Nanobody variants against a bacterial anti-sigma factor antagonist

The starting design is a nanobody modelled against a largely helical face of its target, a bacterial anti-sigma factor antagonist.

Target: MAELNIKERQAGDVVILDMGGRITIGEGSVTLRTAIRRLLEEGKKRILLNLAGVGYIDSSGIGELVSSYTAIGKEGGQLKLLNLTQKLQDLLAITKLLTVFDVYESETEALNSYK

Starting binder: EVQLVESGGGLVQPGGSLTLSCAASGFSIIGFIPAWYRQAPGKKRELVAGIVNERFSYYMDSVKGRFTISRDNAKNSVYLQMNSLRAEDTAVYYCAAIGFDDDKPEAYWGQGTLVTVSS

Numbering runs sequentially along each chain, without an antibody scheme. The binder's I33, V52 and F56 cover the target helix bearing I62 and V66, while its I98, F100 and P105 follow the helix from K87 to T95. Binder Y37 and Y58 hydrogen-bond to the target backbone at I94 and T95. Every structure and effect here is computed from a model of the interface, not measured.

1. In CDR3, I98 rests on target I94 and T95, and F100 on K87 and L91. Compare the I98L, F100Y variant with the starting design, our baseline: which binds more tightly? Prediction: the baseline, by far. The variant cannot be placed reliably, so contacts cannot tell us which mutation matters.

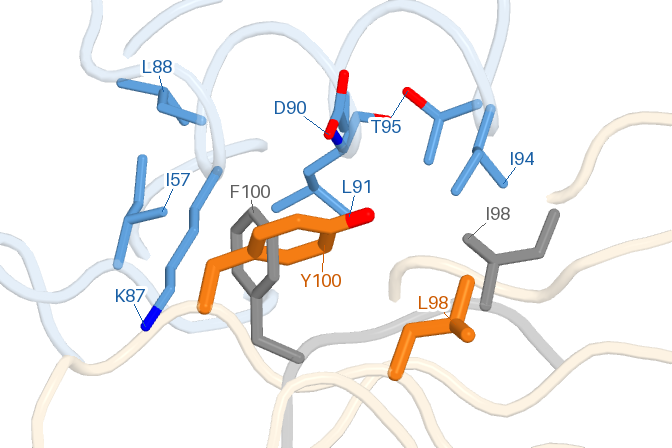
I98L and F100Y near target K87, L91, I94 and T95, with old side chains gray, new ones orange and target residues blue. Dashes in these pictures mark polar contacts in a single prediction; the text follows the consensus of the predictions, so the two can differ.

2. F56 in CDR2 lies against target V66. What is F56M likely to do to binding? Prediction: diminish it greatly. No dependable pose emerges; perhaps flexible methionine cannot replace a broad, rigid ring on this helix.

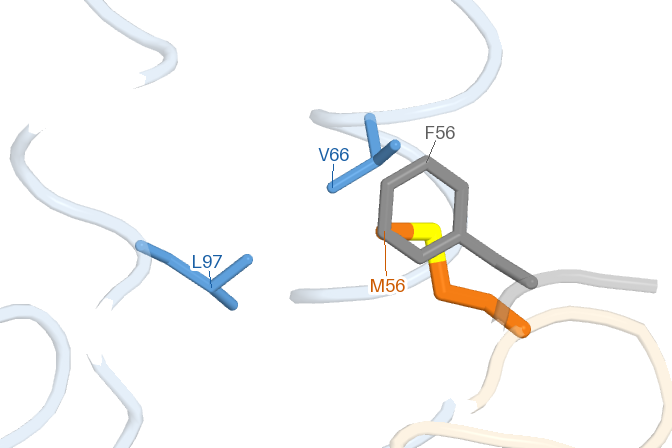
F56M beside target V66 and L97.

3. G31 in CDR1 grazes target S59, while Y58 in CDR2 bonds to the T95 backbone and leans on L97. Will the target be bound less tightly after G31Y and Y58A? Prediction: yes, much less. The pose is uncertain, and either losing one tyrosine or accommodating the other could be responsible.

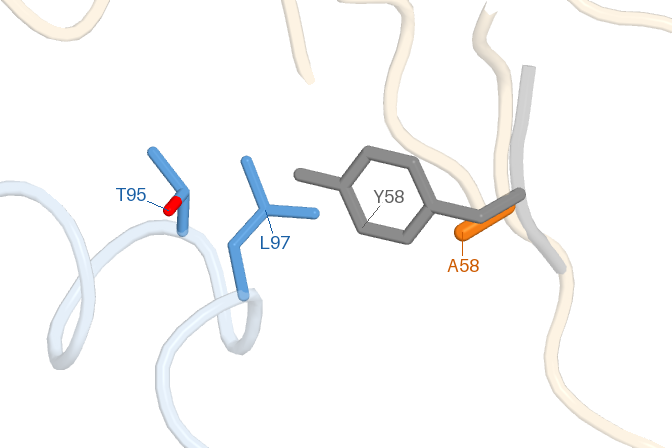
Y58A near target T95 and L97, with the variant laid onto the baseline's pose.

4. F32L changes a CDR1 residue that skims target S59, and Y58F removes the hydroxyl that bonds to T95. Which binds more tightly, variant or baseline? Prediction: the baseline. The missing hydrogen bond is a plausible cause, but the placement is doubtful and F32L may contribute.

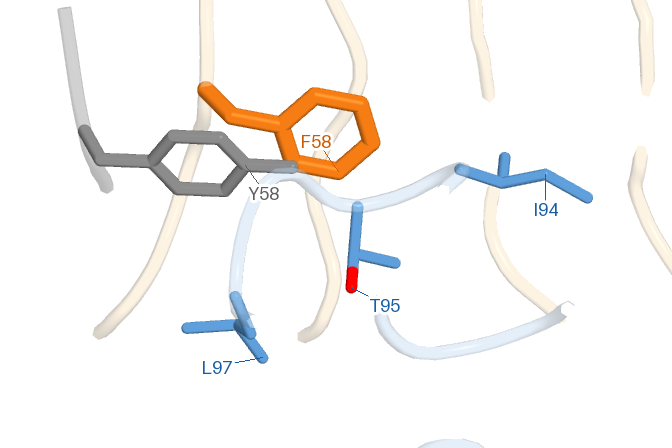
Y58F beside target I94, T95 and L97.

5. N53 in CDR2 and G99 in CDR3 only brush target G63 and L91, respectively. What are N53H and G99E likely to do to binding? Prediction: diminish it. Both add bulk near the target, though without a trustworthy pose, crowding remains a guess.

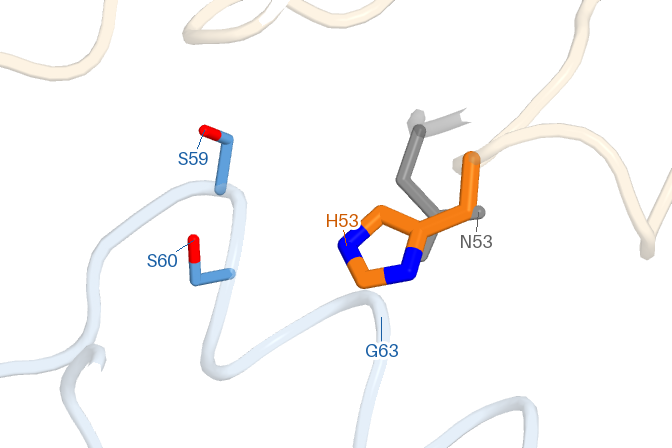
N53H near target S59, S60 and G63.

6. Binder F32 skims target S59, and I98 sits on I94 and T95. Will the target be bound less tightly after F32L and I98Y? Prediction: yes, less tightly. Tyrosine may be too large for isoleucine's place, but the pose is unresolved and neither mutation is isolated.

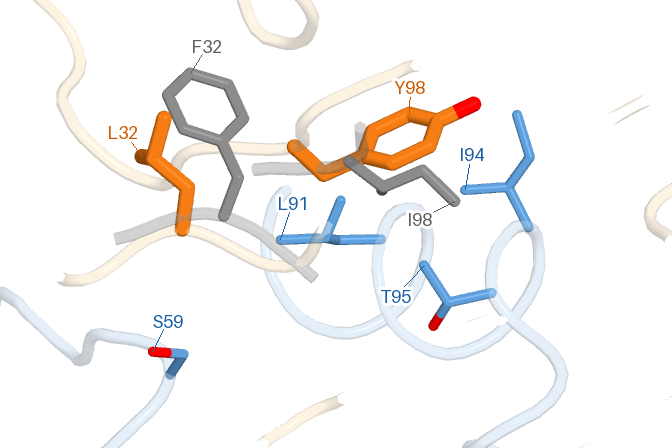
F32L and I98Y with target S59, L91, I94 and T95.

7. Binder G31 just reaches target S59, and D101 in CDR3 has no lasting contact. Which binds more tightly, the G31T, D101L variant or the baseline? Prediction: the variant, which becomes the baseline. T31 forms a backbone-to-backbone hydrogen bond with S59, while L101 stays unengaged. Threonine may steady a loop that glycine leaves flexible, although the gain belongs to the pair.

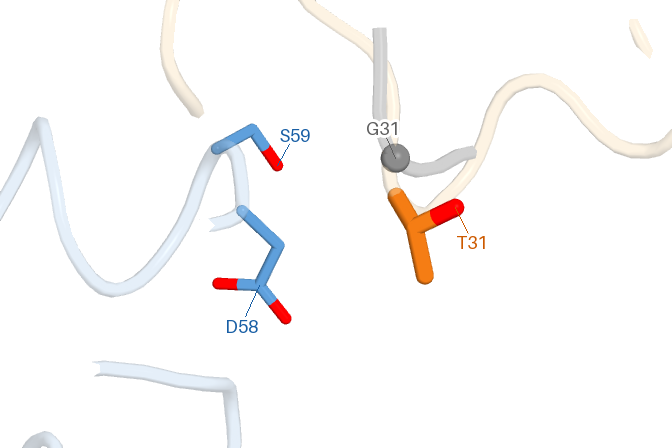
G31T beside target D58 and S59.

8. Binder I98 still meets target I94 and T95. What is I98L alone likely to do to binding? Prediction: diminish it. Leucine keeps both partners, but binder P105 leaves target D90 and L91, and binder D103 trades its salt bridge with K87 for a backbone hydrogen bond. The different branching may shift this version of CDR3.

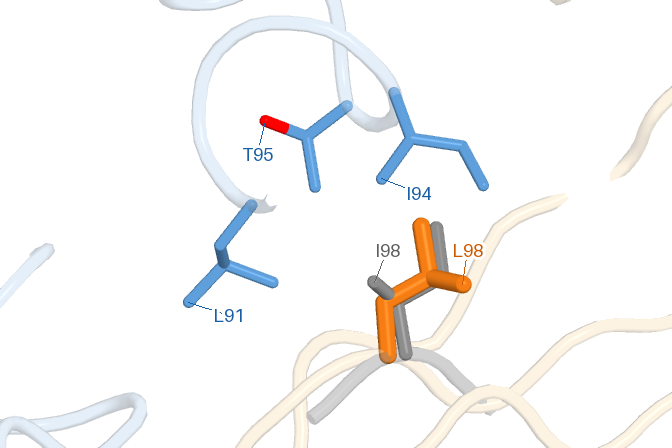
I98L against target L91, I94 and T95.

9. In CDR3, F100 now nestles among target Y56, I57, K87 and L91, and E106 brushes I94. Will the target be bound less tightly after F100Y and E106V? Prediction: yes, less tightly. Y100 keeps those neighbours and adds hydrogen bonds to the K87 and L88 backbone, but V106 disengages and binder P105 loses D90 and L91. The new bonds apparently do not repay the rearrangement.

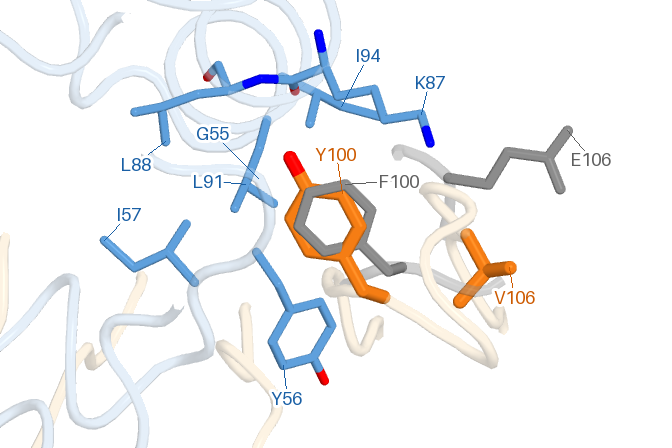
F100Y and E106V with target Y56, K87, L88, L91 and I94.

10. Binder I98 covers target I94 and T95, and D103 in CDR3 forms a salt bridge with K87. Compare the I98V, D103W variant with the baseline: which holds the target more tightly? Prediction: the baseline does. V98 keeps both partners and W103 spreads over target G55, Y56 and K87. However, the salt bridge disappears and binder P105 lifts off the helix, which may outweigh the added surface.

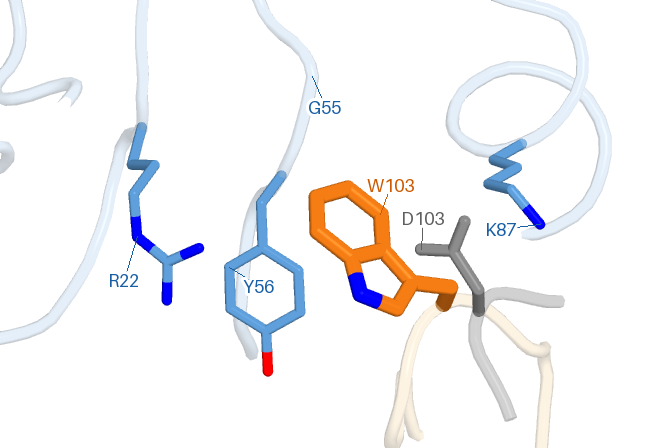
D103W near target R22, G55, Y56 and K87.

11. P105 in CDR3 touches target K87, D90 and L91. What is P105L likely to do to binding? Prediction: enhance it, so the mutation joins the baseline. L105 lies against D90 and L91, while binder D103 exchanges its K87 salt bridge for a backbone hydrogen bond. Leucine may suit nonpolar L91 better, or removing proline may let the loop settle.

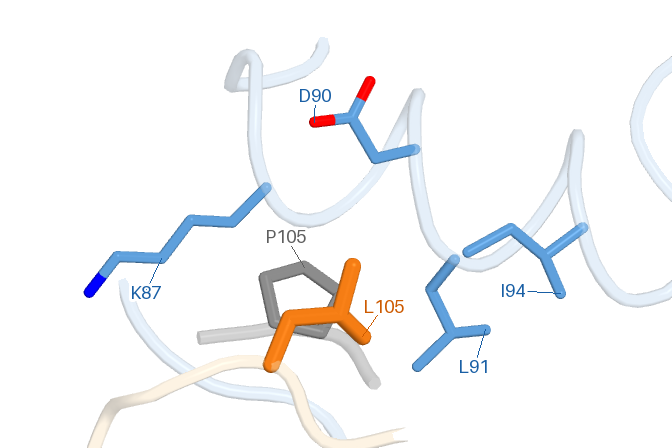
P105L beside target K87, D90, L91 and I94.

12. Neither S57 in CDR2 nor L101 in CDR3 touches the target consistently. Will it be bound less tightly after S57T and L101D? Prediction: no, about equally, and the baseline stays. Both positions remain unengaged, though binder F32 loses a backbone hydrogen bond to target S59 and F100 loses L91. That D101 returns so cheaply hints that G31T drives the gain in variant 7.

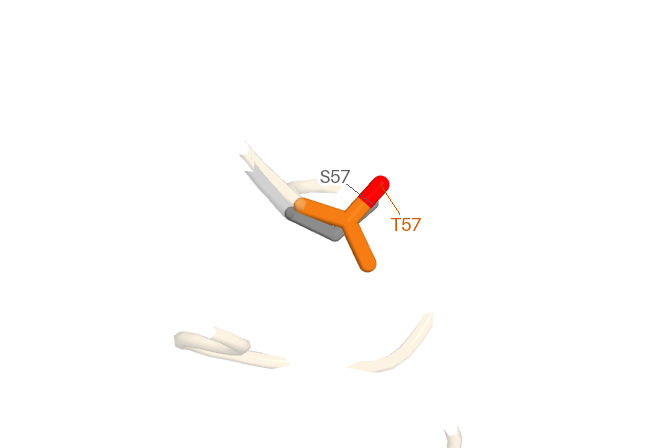
S57T, with no target residue near enough to draw.

13. R55 in CDR2 sits near target R33, another positive charge. Which binds more tightly, the R55Q variant or the baseline? Prediction: neither; they look equivalent, and R55 stays. Glutamine removes the like-charge pairing but finds no stable partner, suggesting that the repulsion costs little.

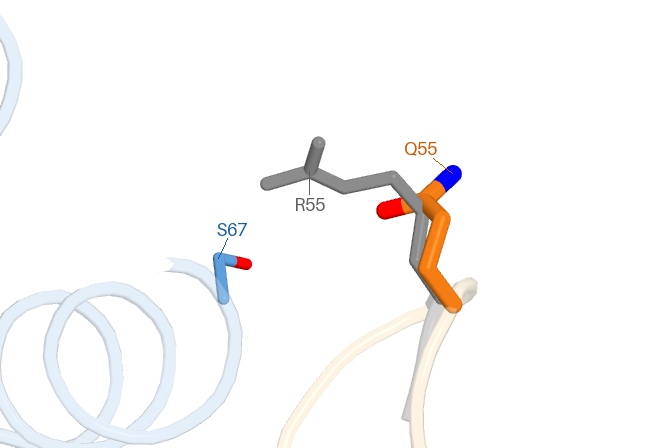
R55Q near target S67.

14. Binder N53 lightly touches target G63. What is N53S likely to do to binding? Prediction: next to nothing, so it is not kept. S53 grazes target S59, which gains hydrogen bonds from binder V52 and R71 but loses its bond with I30. These and small packing shifts seem to cancel.

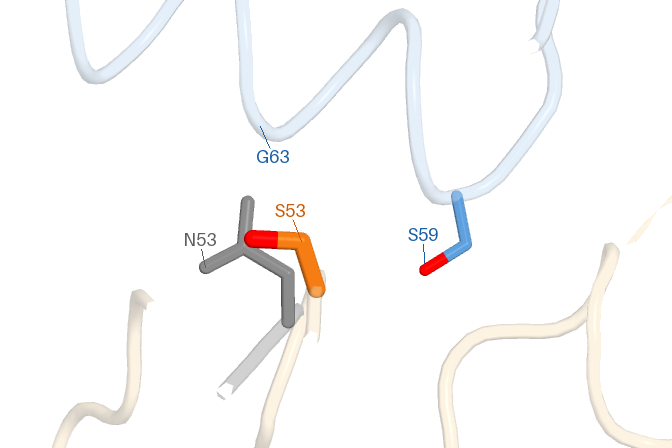
N53S beside target S59 and G63.

15. Binder F56 rests on target V66, and I98 on I94 and T95. Will the target be bound less tightly after F56Y and I98R? Prediction: yes, far less. The tyrosine retains V66, but R98 keeps only I94. Binder Y37 loses its hydrogen bond, and V52 and Y58 part from target L97. A long, charged side chain probably fits this largely nonpolar patch poorly, though F56Y may share the blame.

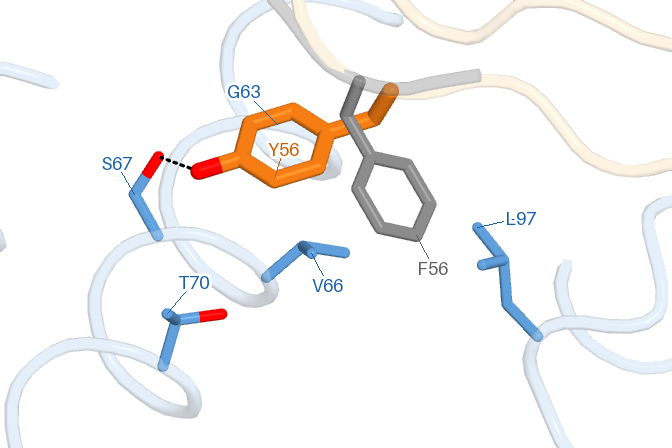
F56Y with target G63, V66, S67 and L97.

16. P34 in CDR1 has no regular target contact, and binder N53 grazes target G63. Which binds more tightly, the P34L, N53D variant or the baseline? Prediction: the variant, and both mutations carry forward. D53 lightly meets target S59, S60 and G63, and binder R55 gains a salt bridge with E64. Either mutation might act indirectly by repositioning CDR2.

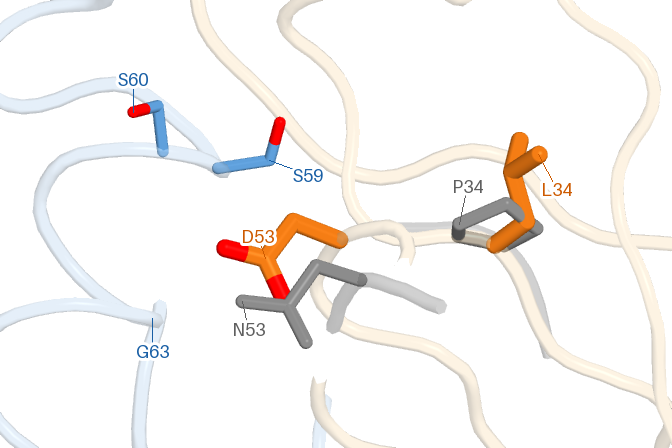
P34L and N53D with target S59, S60 and G63.

17. Binder I98 now reaches target L91 as well as I94 and T95. What is I98L likely to do to binding here? Prediction: little or nothing, and I98 stays. Leucine gives up L91, while binder F56 adds target G63 and S67, perhaps in compensation. Set beside variant 8, this suggests that a mutation's cost depends on the surrounding sequence.

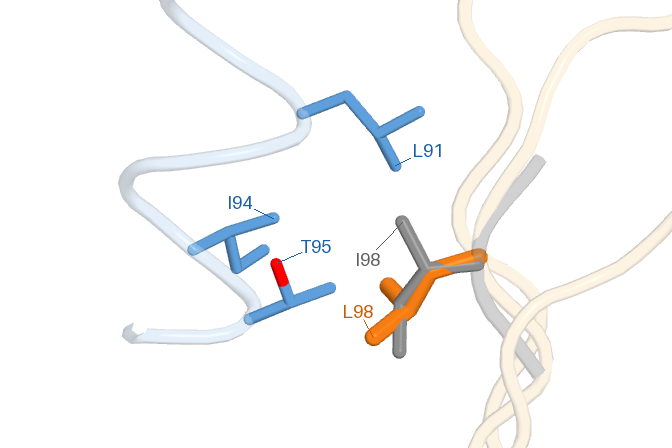
I98L beside target L91, I94 and T95.

18. Binder F56 contacts target V66, and binder F100 contacts target Y56 and K87. Will the target be bound less tightly after F56A and F100W? Prediction: yes, far less. A56 still reaches V66, and W100 adds target I57, so the contacts alone do not explain the drop. Losing the binder's F56 ring would fit variant 2, but tryptophan may also cost something.

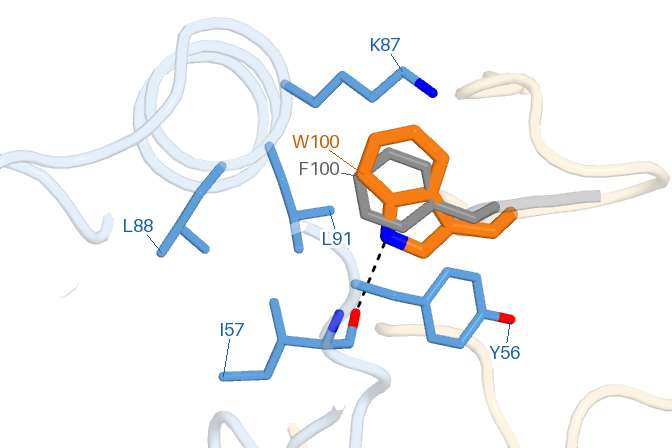
F100W among target Y56, I57, K87, L88 and L91.

The best design overall is variant 16, carrying G31T, P34L, N53D, D101L and P105L. It is predicted to bind far better than the starting design, and its interface is modelled with moderate confidence.

Final binder: EVQLVESGGGLVQPGGSLTLSCAASGFSIITFILAWYRQAPGKKRELVAGIVDERFSYYMDSVKGRFTISRDNAKNSVYLQMNSLRAEDTAVYYCAAIGFLDDKLEAYWGQGTLVTVSS

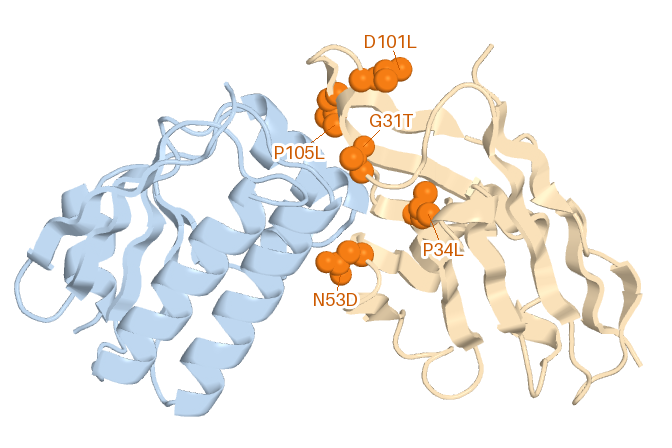
The whole final complex, with the target pale blue, the binder pale orange and side chains that differ from the start as orange spheres.

So what does this target want from a binder? Around target S59, the predictions favor backbone hydrogen bonds from binder I30, T31 and V52, with nonpolar I33 and V52 covering target I62. Further along that helix, they favor phenylalanine at binder position 56 against V66. Binder L34 and D53 are favored as a pair, accompanied by a salt bridge from R55 to target E64.

On the other helix, the favored binder sets aliphatic I98 against target L91, I94 and T95, L105 against D90 and L91, and aromatic F100 against K87 and the nearby target Y56. Tyrosines at binder positions 37 and 58 supply hydrogen bonds to the target backbone.

The predictions argue against giving up the binder's ring at 56. Less firmly, because the mutations come in pairs, they disfavor bulky or charged residues at 98, larger rings at 100 and replacing Y58. They also discourage adding contacts at the price of pulling binder position 105 off its helix.